# An antibody Fv against an anaerobic benzoate catabolism regulator

The starting design is an antibody Fv modelled against helices and loops of an anaerobic benzoate catabolism transcriptional regulator from Coriobacteriia. All structures and outcomes here come from prediction rather than measurement.

Target: MDESRFRNTRIELGSTIKRLRVAQGLSQRKLALMIGMDYSYICNIENGRANASIDALLKIADGLGVRLRDLIP

Starting design: VH: EVQLVQSGAEVKKPGSSVKVSCKASGGTFSSARISWVRQAPGQGLEWMGVIQVLADVANYAQKFQGRVTITADESTSTAYMELSSLRSEDTAVYYCARPSPSYSRTALAYWGQGTLVTVSS VL: NFMLTQPHSVSESPGKTVTISCTRSSGSIDPGYLQWYQQRPGSAPTTVIYEESKRPSGVPDRFSGSIDSSSNSASLTISGLKTEDEADYYCQSGDPDTGSLVFGGGTKLTVL

Numbering is sequential along each chain, not by an antibody scheme. VH Q52, L54, A55 and V57 cover target L26, K30, L33 and M34, while VH R33 and N59 hydrogen-bond to the target's backbone. VL Y33 and P96 meet at target V66, and VL D97 pairs with target R19.

## CDR-H2 and CDR-L3

Problem: VH A55 rests against target K30 and M34. Should we expect A55V to leave binding intact, or change it?

Solution: Change it, much for the better in the prediction, and this variant becomes the current lead. Valine also reaches target L33, and its backbone hydrogen-bonds to target K30. Its extra methyl groups probably fill out this largely nonpolar patch.

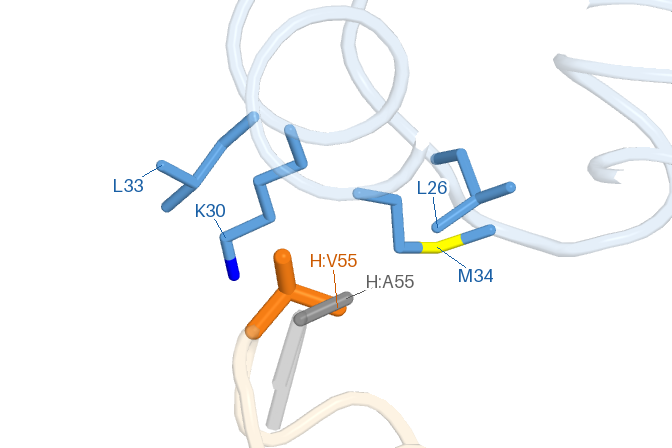
VH A55V beside target L26, K30, L33 and M34, with the old side chain gray, the new one orange and target residues blue. Dashes in these pictures mark polar contacts in a single prediction; a bond that most other predictions lack is treated as absent in the text.

Problem: VL D97 forms a salt bridge with target R19. Is D97I predicted to gain affinity?

Solution: No, predicted affinity falls sharply. Isoleucine only grazes target L20 and A23, which apparently cannot repay the lost charge pair.

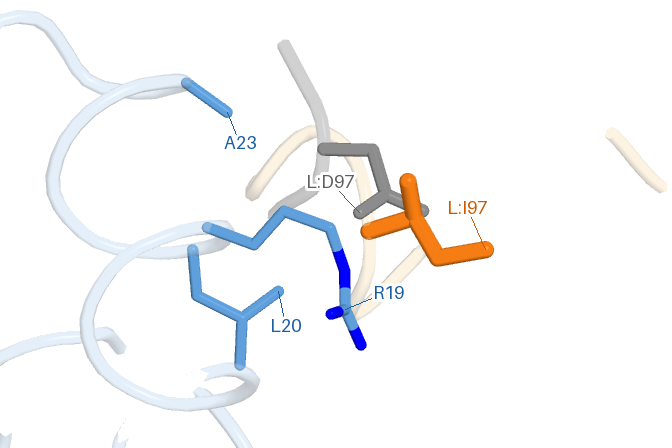
VL D97I beside target R19, L20 and A23.

Problem: VL P96 lies against target V66, and its backbone hydrogen-bonds to target Q24. Is the P96S variant modelled as tighter or looser than the current lead?

Solution: Looser. Serine only brushes target L20 and V66, and polar contacts shift elsewhere. A small polar side chain probably suits these greasy neighbours poorly.

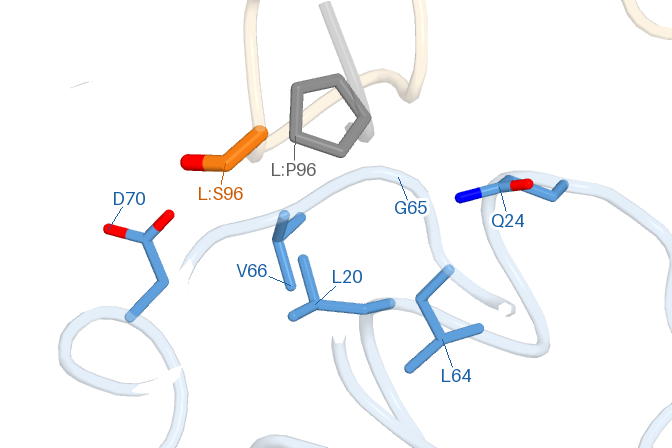
VL P96S near target L20, Q24 and V66.

Problem: VH L54 touches target L33, and VH V55 touches target K30, L33 and M34. Up, down or flat: where do L54V and V55T together send predicted binding?

Solution: Far down. The model cannot place this variant reliably, so contacts offer no explanation. Shortening one side chain and making the other polar may spoil the hydrophobic fit, but neither replacement is tested alone.

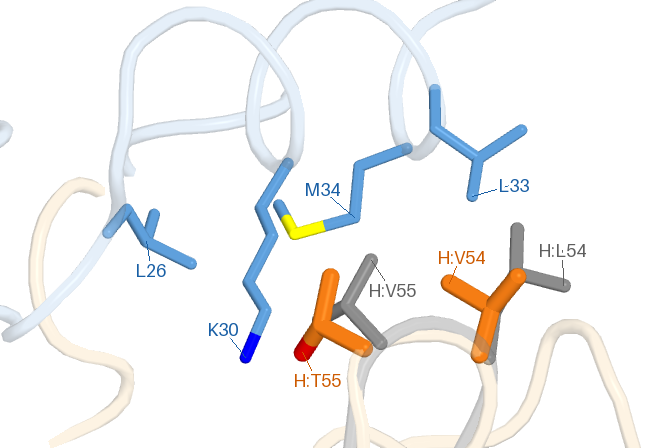
VH L54V and V55T, laid onto the current lead's pose, beside target L26, K30, L33 and M34.

## CDR-H1, CDR-L1 and neighbouring loops

Problem: VH R33 leans on target M34, and VL Y33 on target V66 and R67. Would one anticipate poorer predicted binding with VH R33H plus VL Y33L?

Solution: Yes, far weaker binding is predicted. No dependable structure emerges to explain why. Both side chains lose reach, and either or both could be responsible.

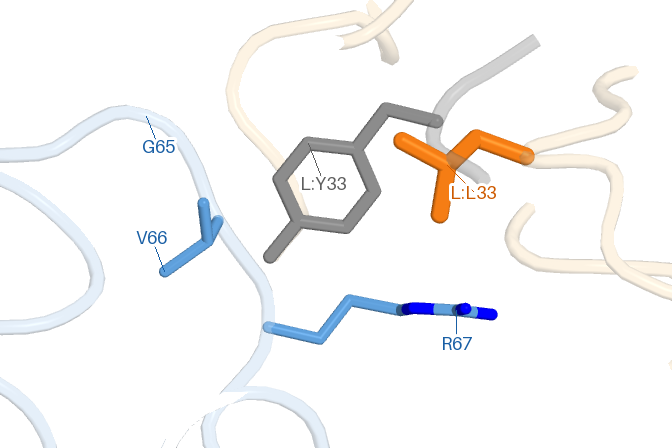
VL Y33L beside target G65, V66 and R67.

Problem: VH Q52 contacts target M34, and VH L54 contacts target L33. Is the variant with Q52L and L54D a stronger or weaker predicted binder?

Solution: Much weaker. Leucine skims target L26 and M34, and aspartate hardly reaches that methionine. A charge facing a nonpolar patch is a plausible cause, though the two effects cannot be separated.

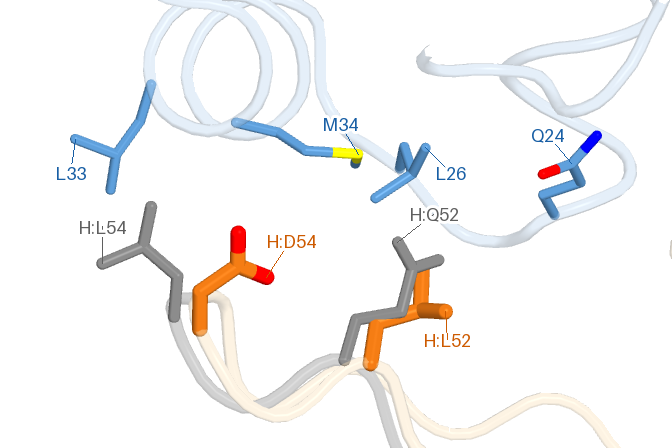
VH Q52L and L54D near target Q24, L26, L33 and M34.

Problem: VL P31 lightly touches target R67 and D70. Should we expect P31T to preserve binding or alter it?

Solution: Alter it, with a predicted improvement, so T31 joins the current lead. Threonine touches the same residues just as lightly, while VH R105 settles against target G63. The local contacts do not explain the gain; removing proline may let the loop relax.

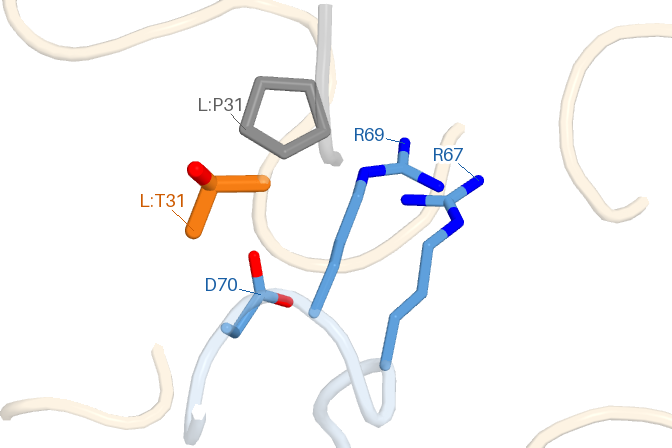
VL P31T beside target R67, R69 and D70.

Problem: VH T106, in CDR-H3, grazes target G65. Does T106Y raise predicted affinity?

Solution: No, it is about unchanged, and threonine stays. Tyrosine lies against target G65 and hydrogen-bonds to its backbone. That may be offset by lost packing of VH N59 with target Q24 and of VL Y33 with target V66.

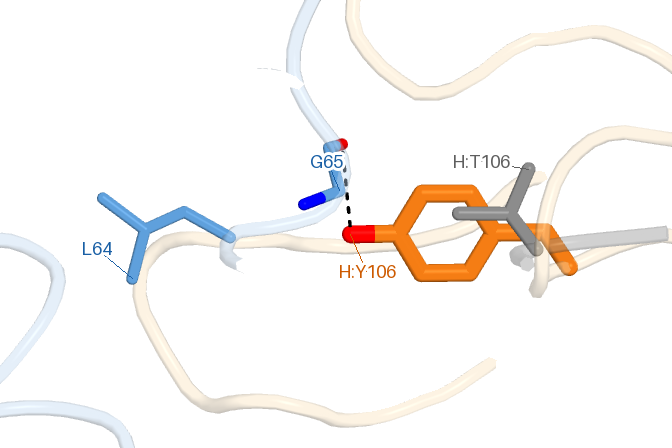
VH T106Y beside target L64 and G65.

Problem: VH V53 has no steady target contact, whereas VH V57 sits against target L26 and K30. Do V53P and V57A together make a tighter or looser modelled binder?

Solution: Far looser. Proline makes no lasting contact, alanine scarcely meets target L26, and VH Q52 and N59 lose contacts with target M34 and Q24, respectively. This suggests a disturbance across CDR-H2.

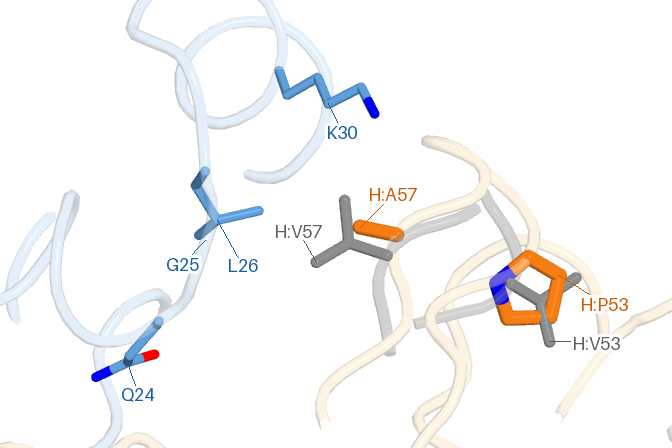
VH V53P and V57A with target Q24, G25, L26 and K30.

Problem: VL D30 makes a backbone hydrogen bond to target R67. Does D30E move computed binding up, down or leave it flat?

Solution: Flat, so aspartate remains. Glutamate keeps that bond and adds a salt bridge to target R69, which perhaps only just repays the cost of ordering a longer side chain.

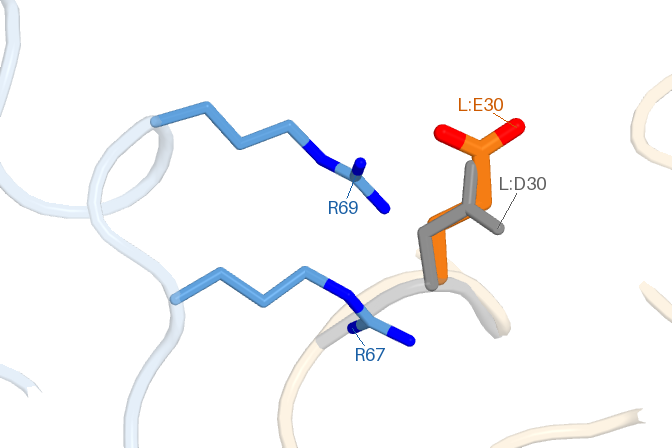
VL D30E beside target R67 and R69.

Problem: VH V57 still covers target L26 and K30. Is the variant with V57A alone predicted to bind less well than the current lead?

Solution: Yes, weaker binding is predicted. Alanine only skims target G25, L26 and K30, and VH N59 and VL P96 lose hydrogen bonds to target Q24. Valine's bulk appears to matter, and the larger drop in the paired variant suggests that VH V53P adds harm there.

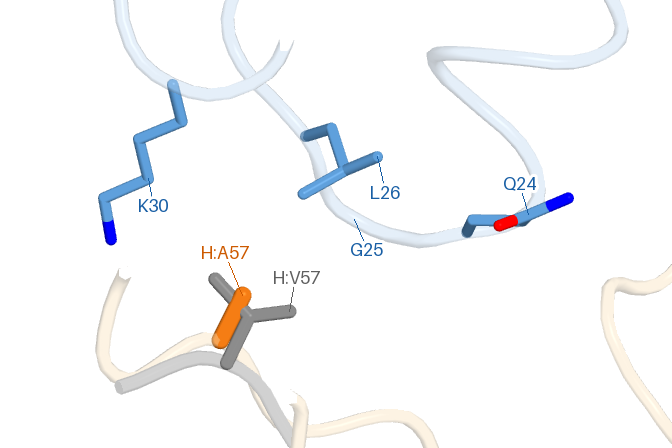
VH V57A beside target Q24, G25, L26 and K30.

## Around the target's G65–R67 loop

Problem: VL G94 makes no steady contact, while VL P96 meets target V66 and, through its backbone, target Q24. Is the variant with G94L and P96I predicted to be stronger or weaker?

Solution: Stronger, and both replacements enter the current lead. Leucine brushes target L64, G65 and V66, isoleucine spans target L20 and V66, and VH Q52 and R105 gain hydrogen bonds. Fuller hydrophobic coverage is the likely reason, though neither replacement can take sole credit.

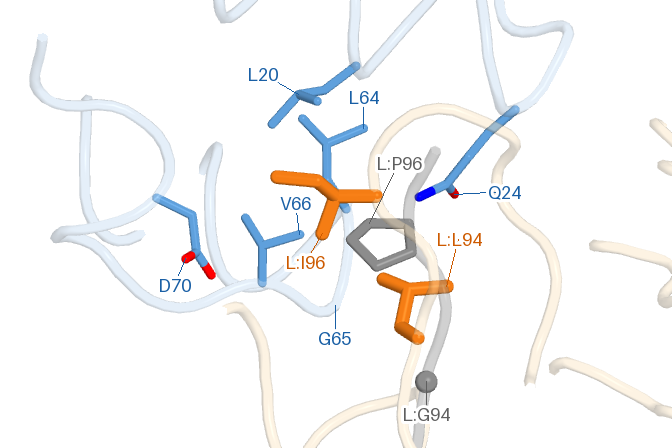
VL G94L and P96I near target L20, Q24, L64, G65 and V66.

Problem: VH R105 engages target D62 by a salt bridge and a bond to its backbone, and rests on target G63. Should we expect R105G to leave binding intact?

Solution: Yes, essentially intact in the model, and the current lead stands. Glycine merely grazes target G65, but VH R33 now hydrogen-bonds to the backbone of target D62 and G63, possibly compensating.

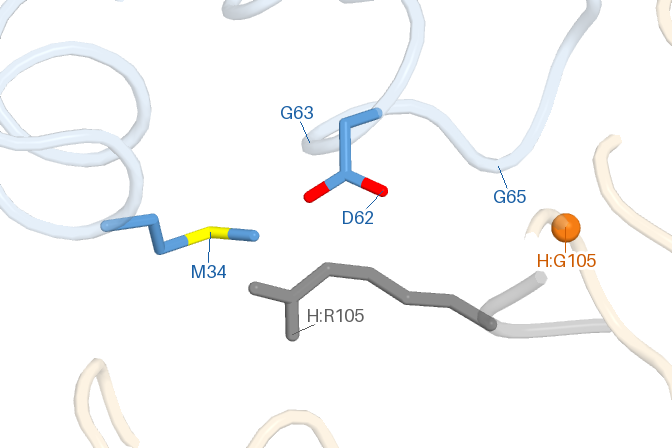
VH R105G near target M34, D62, G63 and G65.

Problem: The backbone of VL G32 hydrogen-bonds to target R67 and D70. Is G32S expected to gain affinity?

Solution: No, it reduces predicted affinity. Serine loses those bonds, keeping only faint contact, and VL I96 no longer packs against target V66. Glycine probably permits a backbone shape or close approach that serine hinders.

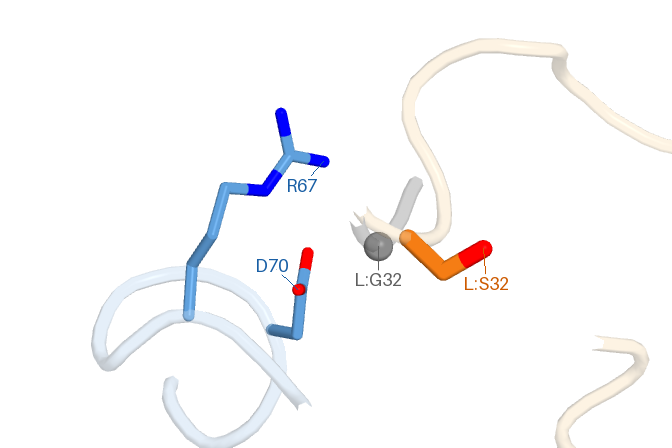
VL G32S beside target R67 and D70.

Problem: VH R105 still contacts target D62 and G63. Is the R105H variant a tighter or looser predicted binder?

Solution: Neither; it roughly matches the current lead, which keeps arginine. Histidine lightly touches target D62, G63 and G65, and VH R33 again bonds to the backbone of target G63. The salt bridge seems dispensable.

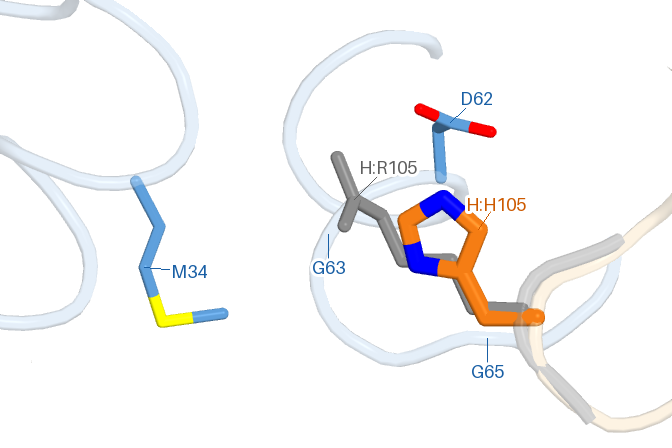
VH R105H near target M34, D62, G63 and G65.

## Across the VL face

Problem: VL D30 now makes a backbone hydrogen bond to target R69, and VL I96 covers target L20 and V66. Up, down or flat: how do D30Y and I96M affect predicted binding?

Solution: Flat, and neither is kept. Tyrosine preserves the backbone bond, while methionine retains the packing and extends to target D70. Each seems to fill its predecessor's role, although opposing effects could cancel.

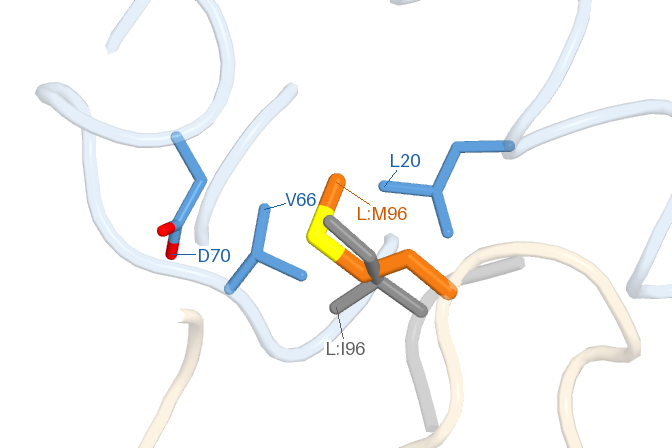
VL I96M beside target L20, V66 and D70.

Problem: VL E52, in CDR-L2, forms a salt bridge with target R67. Is weaker binding predicted for E52R?

Solution: No, comparable binding is expected, and glutamate stays. Arginine lies against target R67 despite their like charges, and CDR-L1 backbone bonds rearrange. Packing may offset the repulsion, but the contacts leave this tolerance largely unexplained.

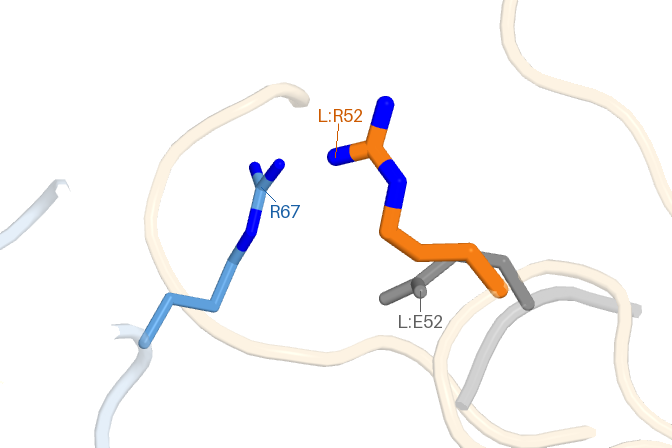
VL E52R beside target R67.

Problem: VL G99 just reaches target A23 and Q24. Is the G99A variant computed to be a stronger or weaker binder?

Solution: Neither, about on par with the current lead, which keeps glycine. Alanine sits more snugly against both residues, but one methyl group probably buries too little surface to matter.

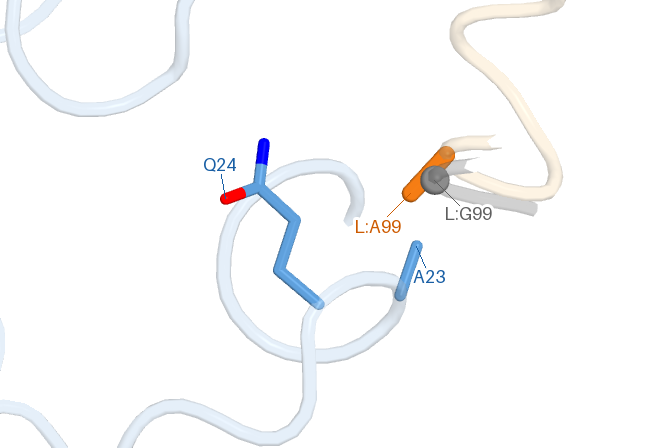
VL G99A beside target A23 and Q24.

## The whole interface

The best design of the series carries VH A55V with VL P31T, G94L and P96I. Its predicted binding is far better than that of the start, and its interface is modelled with confidence.

Final design: VH: EVQLVQSGAEVKKPGSSVKVSCKASGGTFSSARISWVRQAPGQGLEWMGVIQVLVDVANYAQKFQGRVTITADESTSTAYMELSSLRSEDTAVYYCARPSPSYSRTALAYWGQGTLVTVSS VL: NFMLTQPHSVSESPGKTVTISCTRSSGSIDTGYLQWYQQRPGSAPTTVIYEESKRPSGVPDRFSGSIDSSSNSASLTISGLKTEDEADYYCQSLDIDTGSLVFGGGTKLTVL

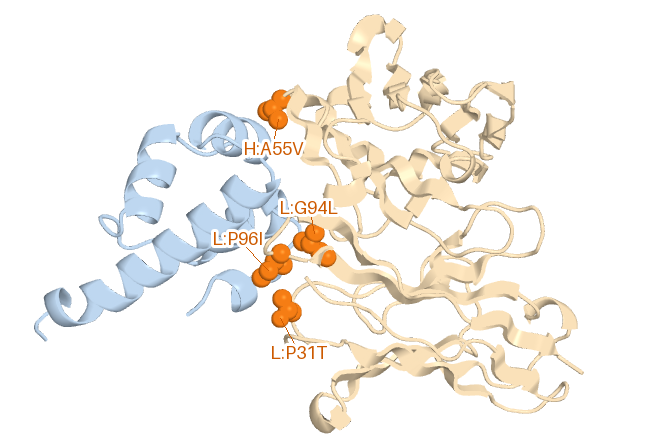
The final complex, with the target pale blue, the binder pale orange and side chains that differ from the start as orange spheres.

The predictions favor nonpolar cover for two target patches. Over target L26, K30, L33 and M34, they prefer valine to alanine at VH 55 and 57, alongside VH Q52 and L54. Over target L20 and V66, they favor a hydrophobic side chain at VL 96, with isoleucine doing well in company with VL L94.

Around these patches, they favor aspartate at VL 97 facing target R19, glycine at VL 32 for backbone bonding, and threonine over proline at VL 31. They also support keeping VH R33 and VL Y33, though these two are only changed together. VH 105 and 106 and VL 30, 52 and 99 tolerate the replacements tried, so a visible contact does not always signal a predicted benefit.

The predictions argue against trimming the hydrophobic contacts, putting serine at VL 32 or 96, or giving up the charge pair with target R19. With less certainty, because the evidence comes from paired replacements, they also discourage polar or charged side chains at VH 54 and 55 and proline at VH 53.